# Design review: a minibinder against Gp31

A glutamate stands out on the helical face of Gp31, its negative charge set right beside a hydrophobic patch of valine and leucine. The 72-residue minibinder reviewed here covers this site with its first and fourth helices. All structures and binding outcomes below come from computational prediction, and none has been measured experimentally.

Target sequence: MNQIQLNAQGLLETIEERLLQVEALVGSAHRTISSYEATLYLQEAAELLQVARELTQEARGCSLSLSEQLKSGEAQ

Starting binder: MVSADVLEFLARRKGLNEEEIKELYSAFKELEDSGASDEEIEEFLIETGEKYPSFRPPARKALLVHRALKDA

The two are predicted to dock like this:
């Protein structure tokens, strides 16, 4: 496996891991907001979503890097 | 669940310098590589945030990820 394929596989694995983490955070926030006492825990739900947003931003950055690496491989 | 790479990313976003990031990453990576339980990882993140104020924001965020994955 050449260097371009190894780098791309690592970026893809990171994206997949971040999406799994985002799914968990969104699920936790959804359960919190859906509870009987949702108004008491709105700040916690906001924190979960803020971290989910940050991890989504990292995943998007990885996706752009992956796209650039695949374009470089095609040009070669 | 939560990985050393996530902790590094969160620390970098909070503006920790490279030496702080390396220290935090190395400590968590050792714990991760030793096969630490979910409870040991949680304890590490809580204690790190309590002992080291500069590490508290990234440790808190990593703890939220860890707990969310555990409950998923």
């Amino acid at each position: 496996m050449n260097q371009i394929q190894l780098n791309a596989q690592g970026l893809l694995e990171t994206i997949e891991e971040r999406l799994l983490q985002v799914e968990a955070l969104v699920g936790s926030a959804h359960r919190t907001i859906s509870s009987y006492e949702a108004t008491l825990y709105l700040q916690e739900a906001a924190e979960l979503l803020q971290v989910a947003r940050e991890l989504t931003q990292e995943a998007r950055g990885c996706s752009l890097s992956l796209s650039e690496q695949l374009k470089s491989g095609e040009a070669q | 669940m939560v990985s050393a790479d996530v902790l590094e990313f969160l620390a970098r976003r909070k503006g920790l310098n490279e030496e702080e990031i390396k220290e935090l990453y190395s400590a968590f990576k050792e714990l991760e590589d030793s096969g630490a339980s979910d409870e040991e990882i949680e304890e590490f993140l809580i204690e790190t945030g309590e002992k080291y104020p500069s590490f508290r924001p990234p440790a808190r965020k990593a703890l939220l990820v860890h707990r969310a994955l555990k409950d998923a």

That glutamate, target E54, initially meets binder F9, R13 and K61. Along binder helix 4, R60 forms a salt bridge with target E47, while L64, V65, A68 and L69 cover a strip running from target L48 to L20. Each candidate modifies the current lead, the best design up to that point. Mutations are always in the binder.

## Candidate 1: V2->S

V2, at the start of helix 1, has no stable contact with the target. The predicted effect is strongly positive, and this becomes the current lead. S2 finds no steady partner either, but binder L10 replaces F9 against target E54, and binder D5 approaches target E17. Serine may alter how the helix begins, though the contacts do not explain so large a gain.

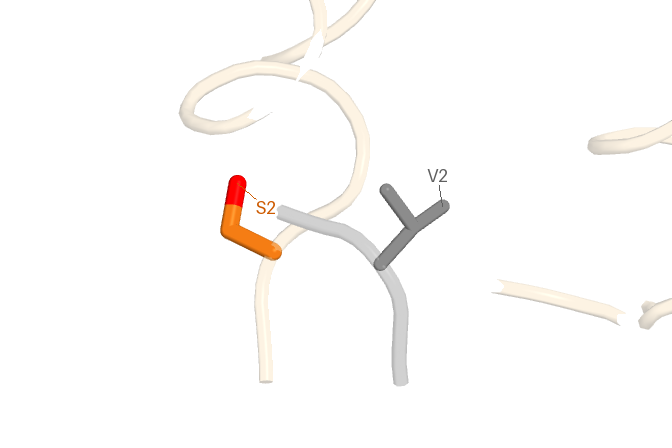
V2->S, with the old binder overlaid on the new pose and no target residue near enough to draw; close-ups show old side chains in gray, new ones in orange and target residues in blue. Here and below, any dashes link polar atoms that lie close in one sampled model; only those that persist from model to model count as bonds in the text.

## Candidate 2: L69->A

L69, late in helix 4, rests against target Q21 and A24. Shortening it is expected to hurt badly, and no reliable bound arrangement emerges. Alanine probably cannot reach the surface that leucine covers.

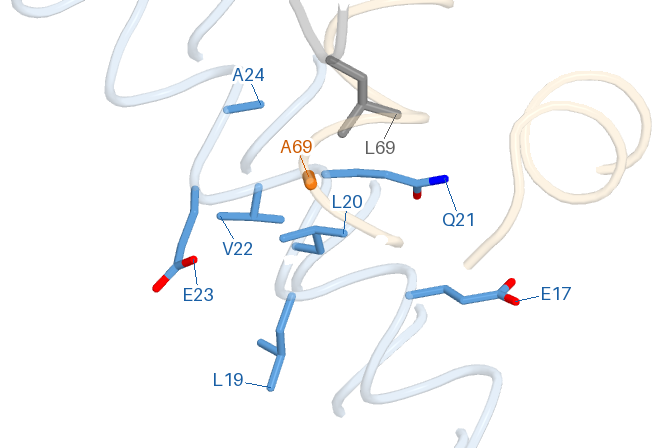
L69->A, overlaid on the earlier pose near target L20, Q21 and A24.

## Candidate 3: L10->Q and K61->V

L10 in helix 1 touches target E54, while K61 in helix 4 lies against target V51 and salt-bridges E54. Together the mutations have a large negative predicted effect, leaving the binder's placement uncertain. Losing the charge pair is a plausible cause, but the added polarity at position 10 could also contribute.

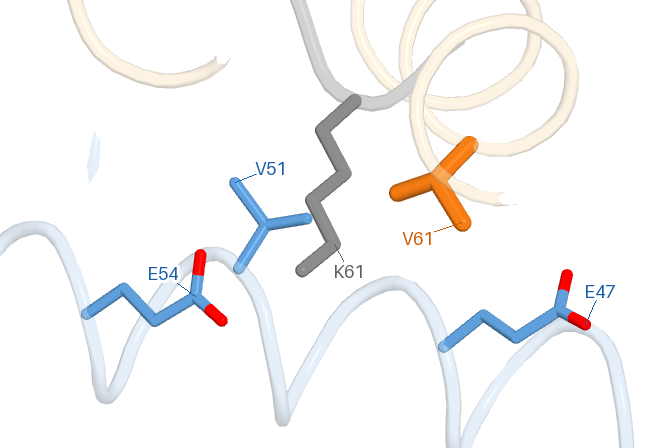
K61->V beside target E47, V51 and E54.

## Candidate 4: L10->I and L64->S

L10 leans on target E54, and L64 in helix 4 on target E47 and L48. This pair is expected to hurt considerably. The complex cannot be modelled with confidence, perhaps because serine strips hydrophobic cover from target L48, although isoleucine's different branching may matter too.

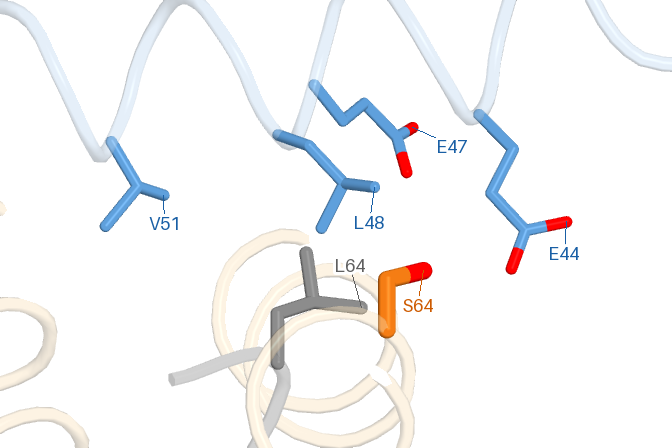
L64->S among target E44, E47, L48 and V51.

## Candidate 5: M1->Y, D5->W, L64->A and V65->I

The terminal M1 grazes target E17 and Q21, and D5 sits near the like-charged E17. In helix 4, L64 covers target E47 and L48, and V65 meets target Q21 and L25. The predicted effect is strongly negative, with no dependable pose. Added bulk at the N-terminus and reshaped packing on helix 4 are both possible causes.

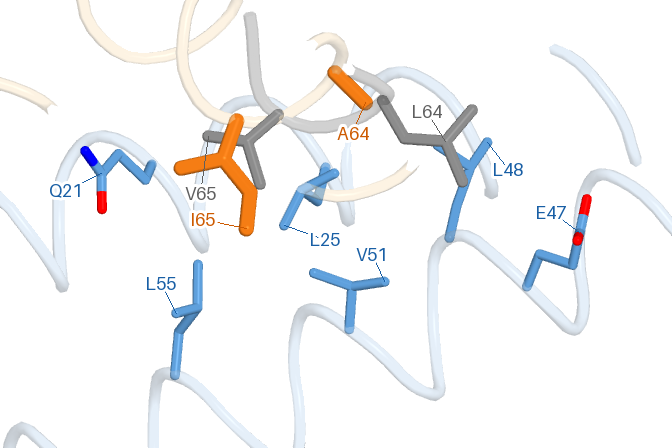
V65->I and L64->A, overlaid on the earlier pose near target Q21, L25, E47 and L48.

## Candidate 6: L10->R and V65->M

L10 contacts target E54, and V65 sits against target Q21 and L25. These longer side chains are expected to hurt a great deal, and the binder has no convincing placement. Arginine could in principle pair with E54, but either replacement may be too long for its space.

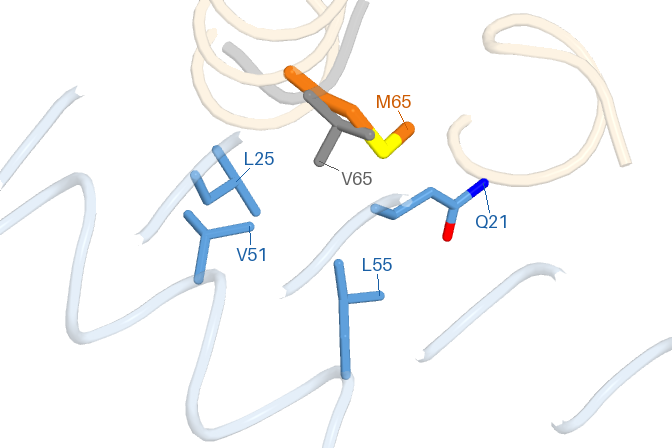
V65->M near target Q21, L25, V51 and L55.

## Candidate 7: D5->S, L10->Y, K29->A and K51->R

D5 lies near target E17 and L10 touches target E54. Binder K29 and K51, in helices 2 and 3, have no lasting target contacts. The predicted effect is positive, and all four mutations enter the current lead.

S5 hydrogen-bonds to target E17 and R18, with a backbone hydrogen bond to R18 as well. Y10 spreads across target V51, E54 and L55 and hydrogen-bonds to E54. Binder S2 gains a backbone hydrogen bond with target Q21, while binder R13 loses its bond to target Q57. Relief of charge repulsion and the ring's wider coverage probably explain the gain, though no mutation is tested alone.

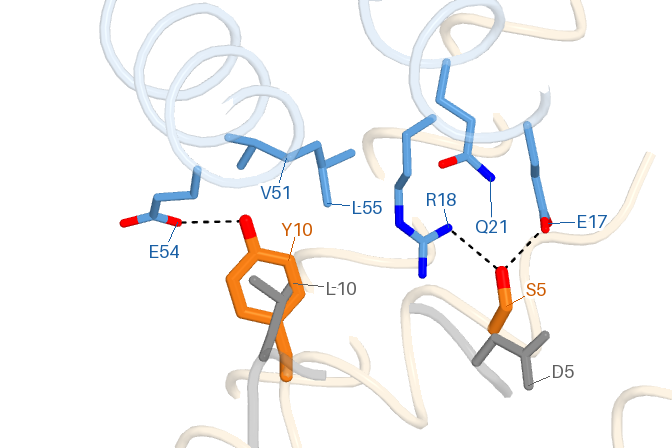
L10->Y and D5->S with target E17, R18, V51, E54 and L55.

## Candidate 8: V6->R and L69->F

V6 in helix 1 only brushes target R18 and Q21, whereas L69 now covers target L20, Q21 and A24. A large negative effect is predicted, and no trustworthy complex results. Arginine might repel target R18, and the rigid phenyl ring might fit poorly where leucine sits.

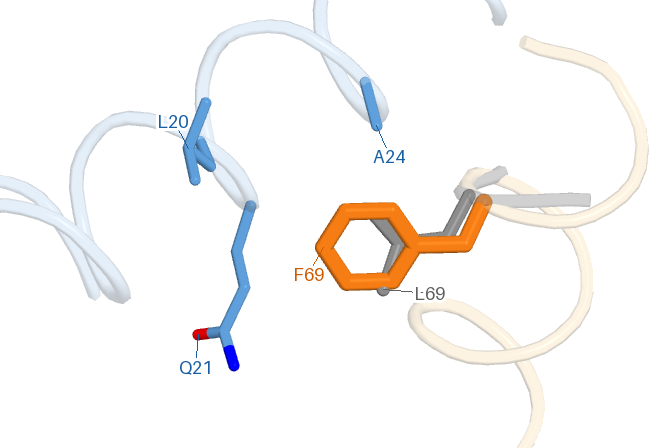
L69->F beside target L20, Q21 and A24.

## Candidate 9: R13->K

R13 in helix 1 both lies against target E54 and forms a salt bridge with it. The swap is expected to hurt substantially. K13 keeps the salt bridge but not the packing. Binder S5 also loses its backbone bond with target R18, and binder L69 leaves target L20. Charge alone seems insufficient here, and arginine's broad, flat end may help seat the binder.

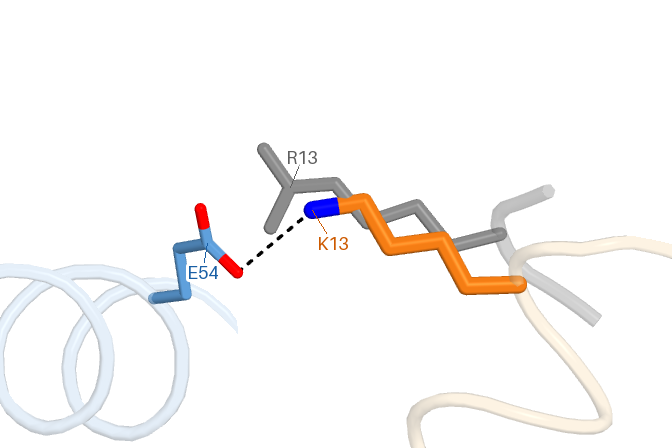
R13->K next to target E54.

## Candidate 10: S5->Y, F9->R, R13->N and D71->R

Along helix 1, S5 bonds to target E17 and R18, F9 covers target L55 and E58, and R13 pairs with target E54. D71 in helix 4 skims target R31. The predicted effect is heavily negative.

Y5 lies against target R18 and E58 and hydrogen-bonds to E58, which also salt-bridges R9. N13 has no steady partner, and R71 remains marginal. Binder A72 gains target A24, but binder Y10 loses target V51 and L55, and V65 loses target Q21. The new polar contacts apparently cannot replace the lost packing and E54 pairing.

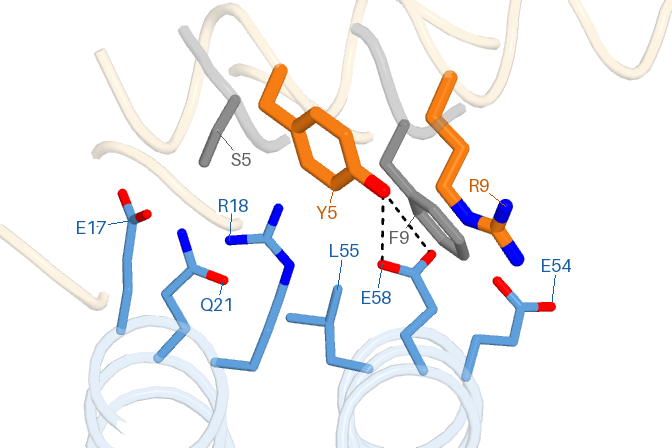
S5->Y and F9->R near target E17, R18, L55 and E58.

## Candidate 11: V6->D

V6 makes only glancing contact with target R18 and Q21. Aspartate here is expected to hurt markedly. D6 hydrogen-bonds to Q21, but binder S2 loses its backbone bond with that residue, and binder S5 loses its bond to target E17 and its backbone bond with R18. The new interaction seems to disrupt a more useful network.

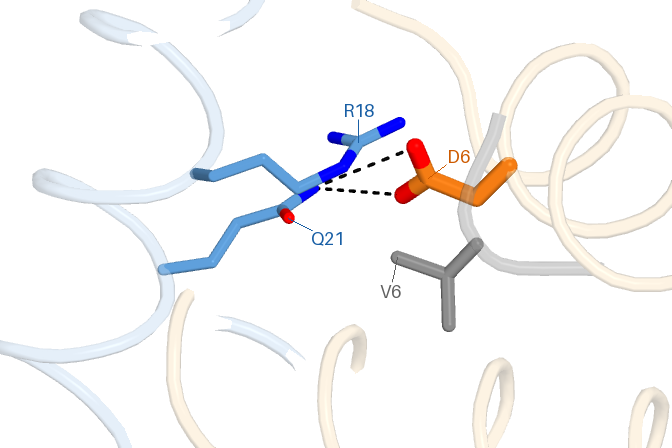
V6->D beside target R18 and Q21.

## Candidate 12: N17->P

Binder N17 sits in a loop without a regular target partner. The predicted effect is essentially neutral, so the current lead stays. P17 makes no steady contact either, suggesting that the loop tolerates a stiffer backbone without benefiting from it.

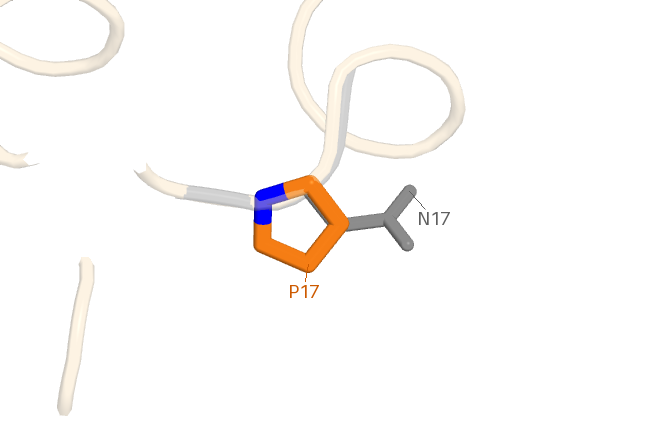
N17->P, with no target residue close enough to show.

## Candidate 13: M1->S and F9->L

M1 now rests on target L20, and F9 on target L55 and E58. Little change is expected, and neither mutation is adopted here. S1 grazes target E17, L9 retains only E58, and binder R13 loses its contacts with target E54. That last loss is surprisingly harmless given R13->K, so contacts alone do not explain the behaviour of position 13.

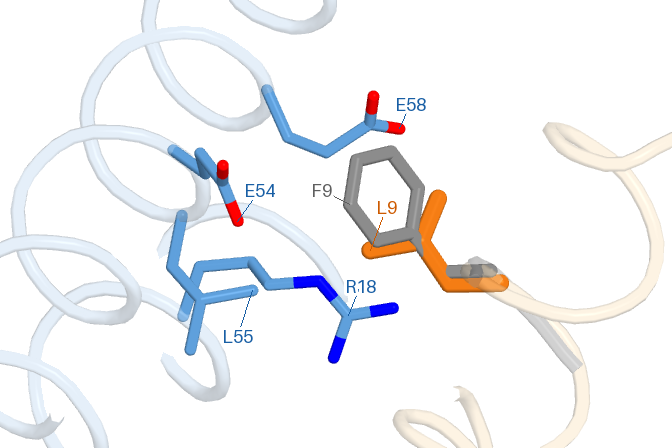
F9->L among target R18, E54, L55 and E58.

## Candidate 14: Y10->K, R60->Y, L64->D and D71->E

Y10 spans target V51, E54 and L55. R60 salt-bridges target E47, L64 covers target E47 and L48, and D71 just reaches target R31. The combination is expected to hurt severely and yields no credible pose. Removing a positive charge while adding a negative one beside E47 probably creates repulsion, and losing the tyrosine ring may compound it.

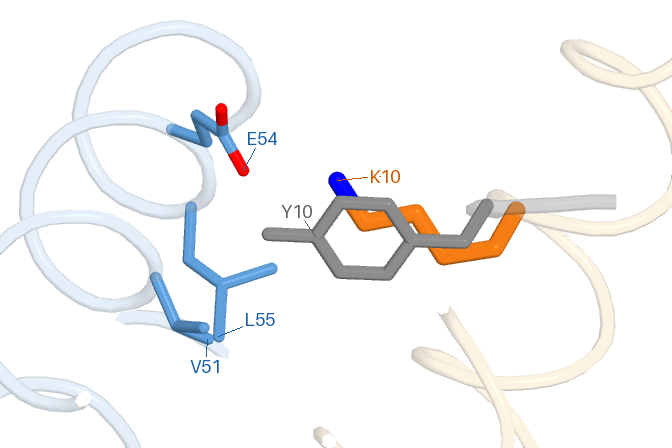
Y10->K, overlaid on the earlier pose beside target V51, E54 and L55.

## Candidate 15: M1->S and F28->L

M1 touches target L20, while binder F28 in helix 2 has no persistent target contact. The pair is expected to help, and it becomes the current lead. S1 lightly contacts target E17, and L28 still has no steady partner. The contacts offer no clear explanation. Since M1->S also appears in a neutral candidate, F28->L may act through the binder's own packing, but its contribution is not isolated.

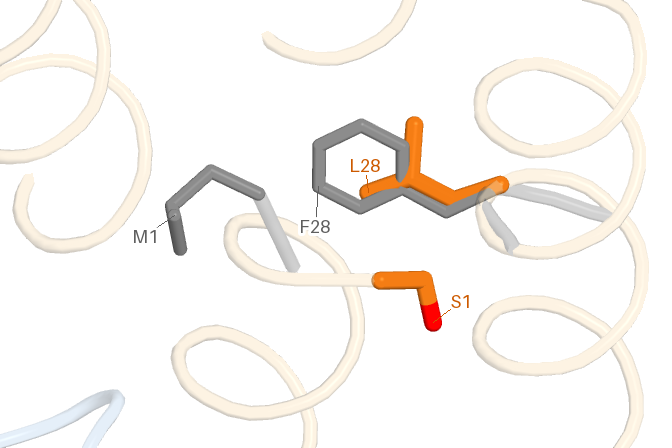
M1->S and F28->L, with the old binder overlaid on the new pose and no target residue in drawing range.

## Candidate 16: V6->D and L64->V

V6 sits at the edge of target R18 and Q21, and L64 lies over target E47 and L48. The predicted effect is large and negative. D6 salt-bridges R18 and hydrogen-bonds to Q21, V64 trades L48 for target V51, and binder S1 settles against target E17. Binder S5 loses its bonds to E17 and R18. As with V6->D alone, disruption around S5 is a likely cause, possibly worsened by uncovering L48.

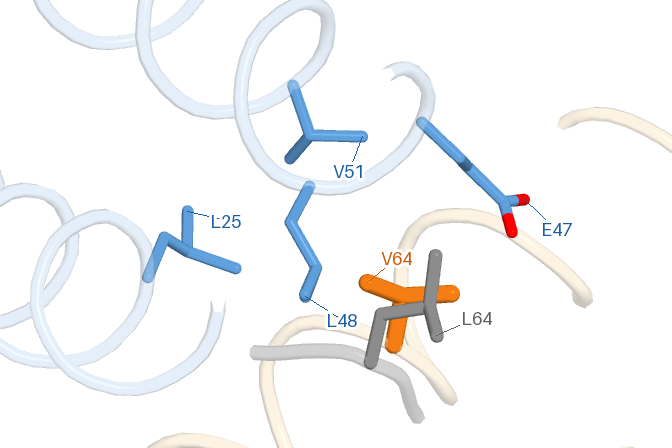
L64->V near target L25, E47, L48 and V51.

## Candidate 17: F9->H, R13->K, R60->M and K61->W

F9 meets target L55 and E58, R13 and R60 pair with target E54 and E47 respectively, and K61 touches target V51. These mutations are expected to hurt greatly.

H9 only skims E54 and E58, K13 keeps both packing and a salt bridge at E54, and M60 loses E47. W61 lies across target Q50, V51 and E54, while binder Y10 loses V51 and its hydrogen bond to E54. Binder S5 loses its backbone bond with target R18. Tryptophan may be crowding the tyrosine, with the missing E47 salt bridge adding to the cost.

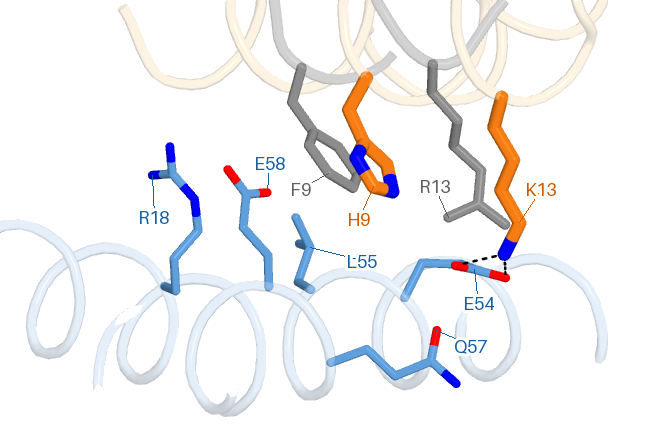
F9->H and R13->K beside target E54, L55, Q57 and E58.

## Candidate 18: S5->N, R13->K, K61->L and L69->F

S5 bonds to target E17 and R18, R13 engages target E54, K61 rests on target V51, and L69 covers target L20, Q21 and A24. The predicted effect is sharply negative, and the binding geometry is unresolved. R13->K is a suspect because it is unfavourable alone, and both candidates carrying L69->F lack a reliable pose.

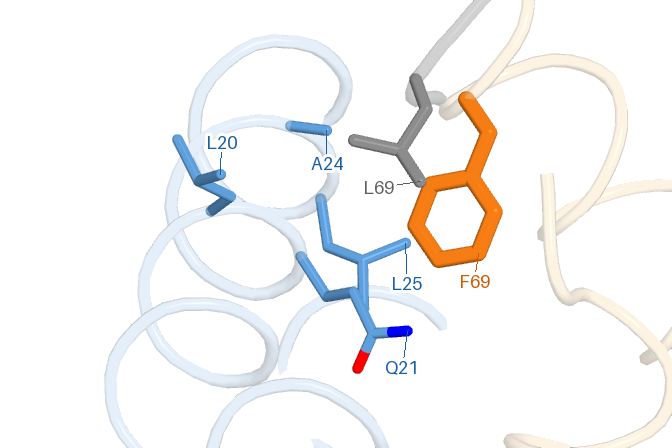
L69->F among target L20, Q21, A24 and L25.

## Candidate 19: Y10->F, A68->M, L69->D and D71->L

Y10 covers target V51, E54 and L55 and hydrogen-bonds to E54. In helix 4, A68 sits against target A24 and L25, L69 meets target L20, Q21 and A24, and D71 brushes target R31. This set is expected to hurt badly, with no well-defined complex. Methionine may overfill a tight space, aspartate puts charge against a largely nonpolar surface, and phenylalanine lacks tyrosine's hydroxyl. Their effects cannot be separated.

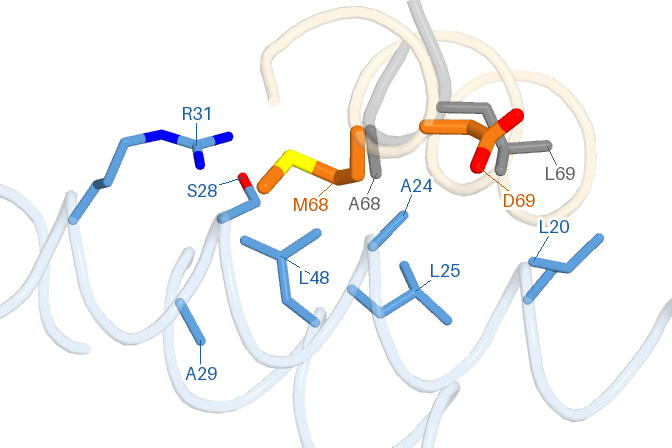
A68->M and L69->D, overlaid on the earlier pose near target L20, A24, L25 and S28.

## What Gp31 wants from a binder

The best design is candidate 15, which carries M1->S, V2->S, D5->S, L10->Y, F28->L, K29->A and K51->R. Its interface is modelled with confidence, and its predicted binding is far better than that of the starting design.

Final binder: SSSASVLEFYARRKGLNEEEIKELYSALAELEDSGASDEEIEEFLIETGERYPSFRPPARKALLVHRALKDA

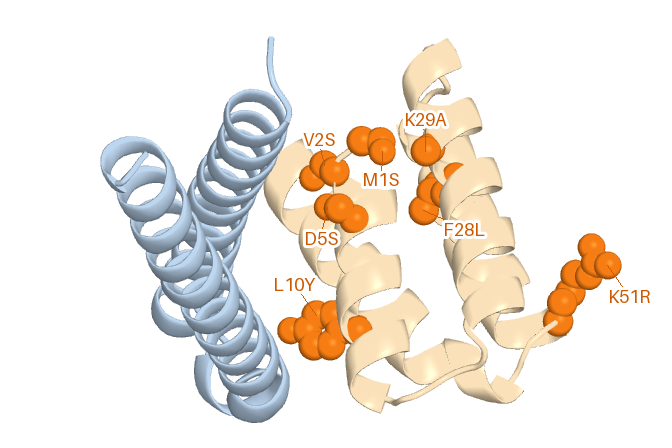
The final complex, with the target in pale blue, the binder in pale orange and side chains that differ from the start as orange spheres.

At the start of binder helix 1, the predictions favour small, neutral hydrogen-bonding residues: S2 for target Q21, and S5 for target E17 and R18. Further along, they favour tyrosine at position 10, covering target V51 and L55 while bonding to E54, and arginine over lysine at 13. Binder F9 covers target L55 and E58, although leucine appears tolerable there.

On helix 4, they favour keeping the original face: positive R60 opposite target E47, K61 against target V51, and the nonpolar L64, V65, A68 and L69 over target L48, L25, A24 and L20. Only position 69 is tested alone, so the evidence for the others is less direct.

The predictions argue against charge at binder position 6, shortening L64 or L69, and adding bulk or acidic groups to the contact face of helix 4. Positions without steady target contacts still deserve attention, since the largest predicted step forward comes from one of them, through V2->S.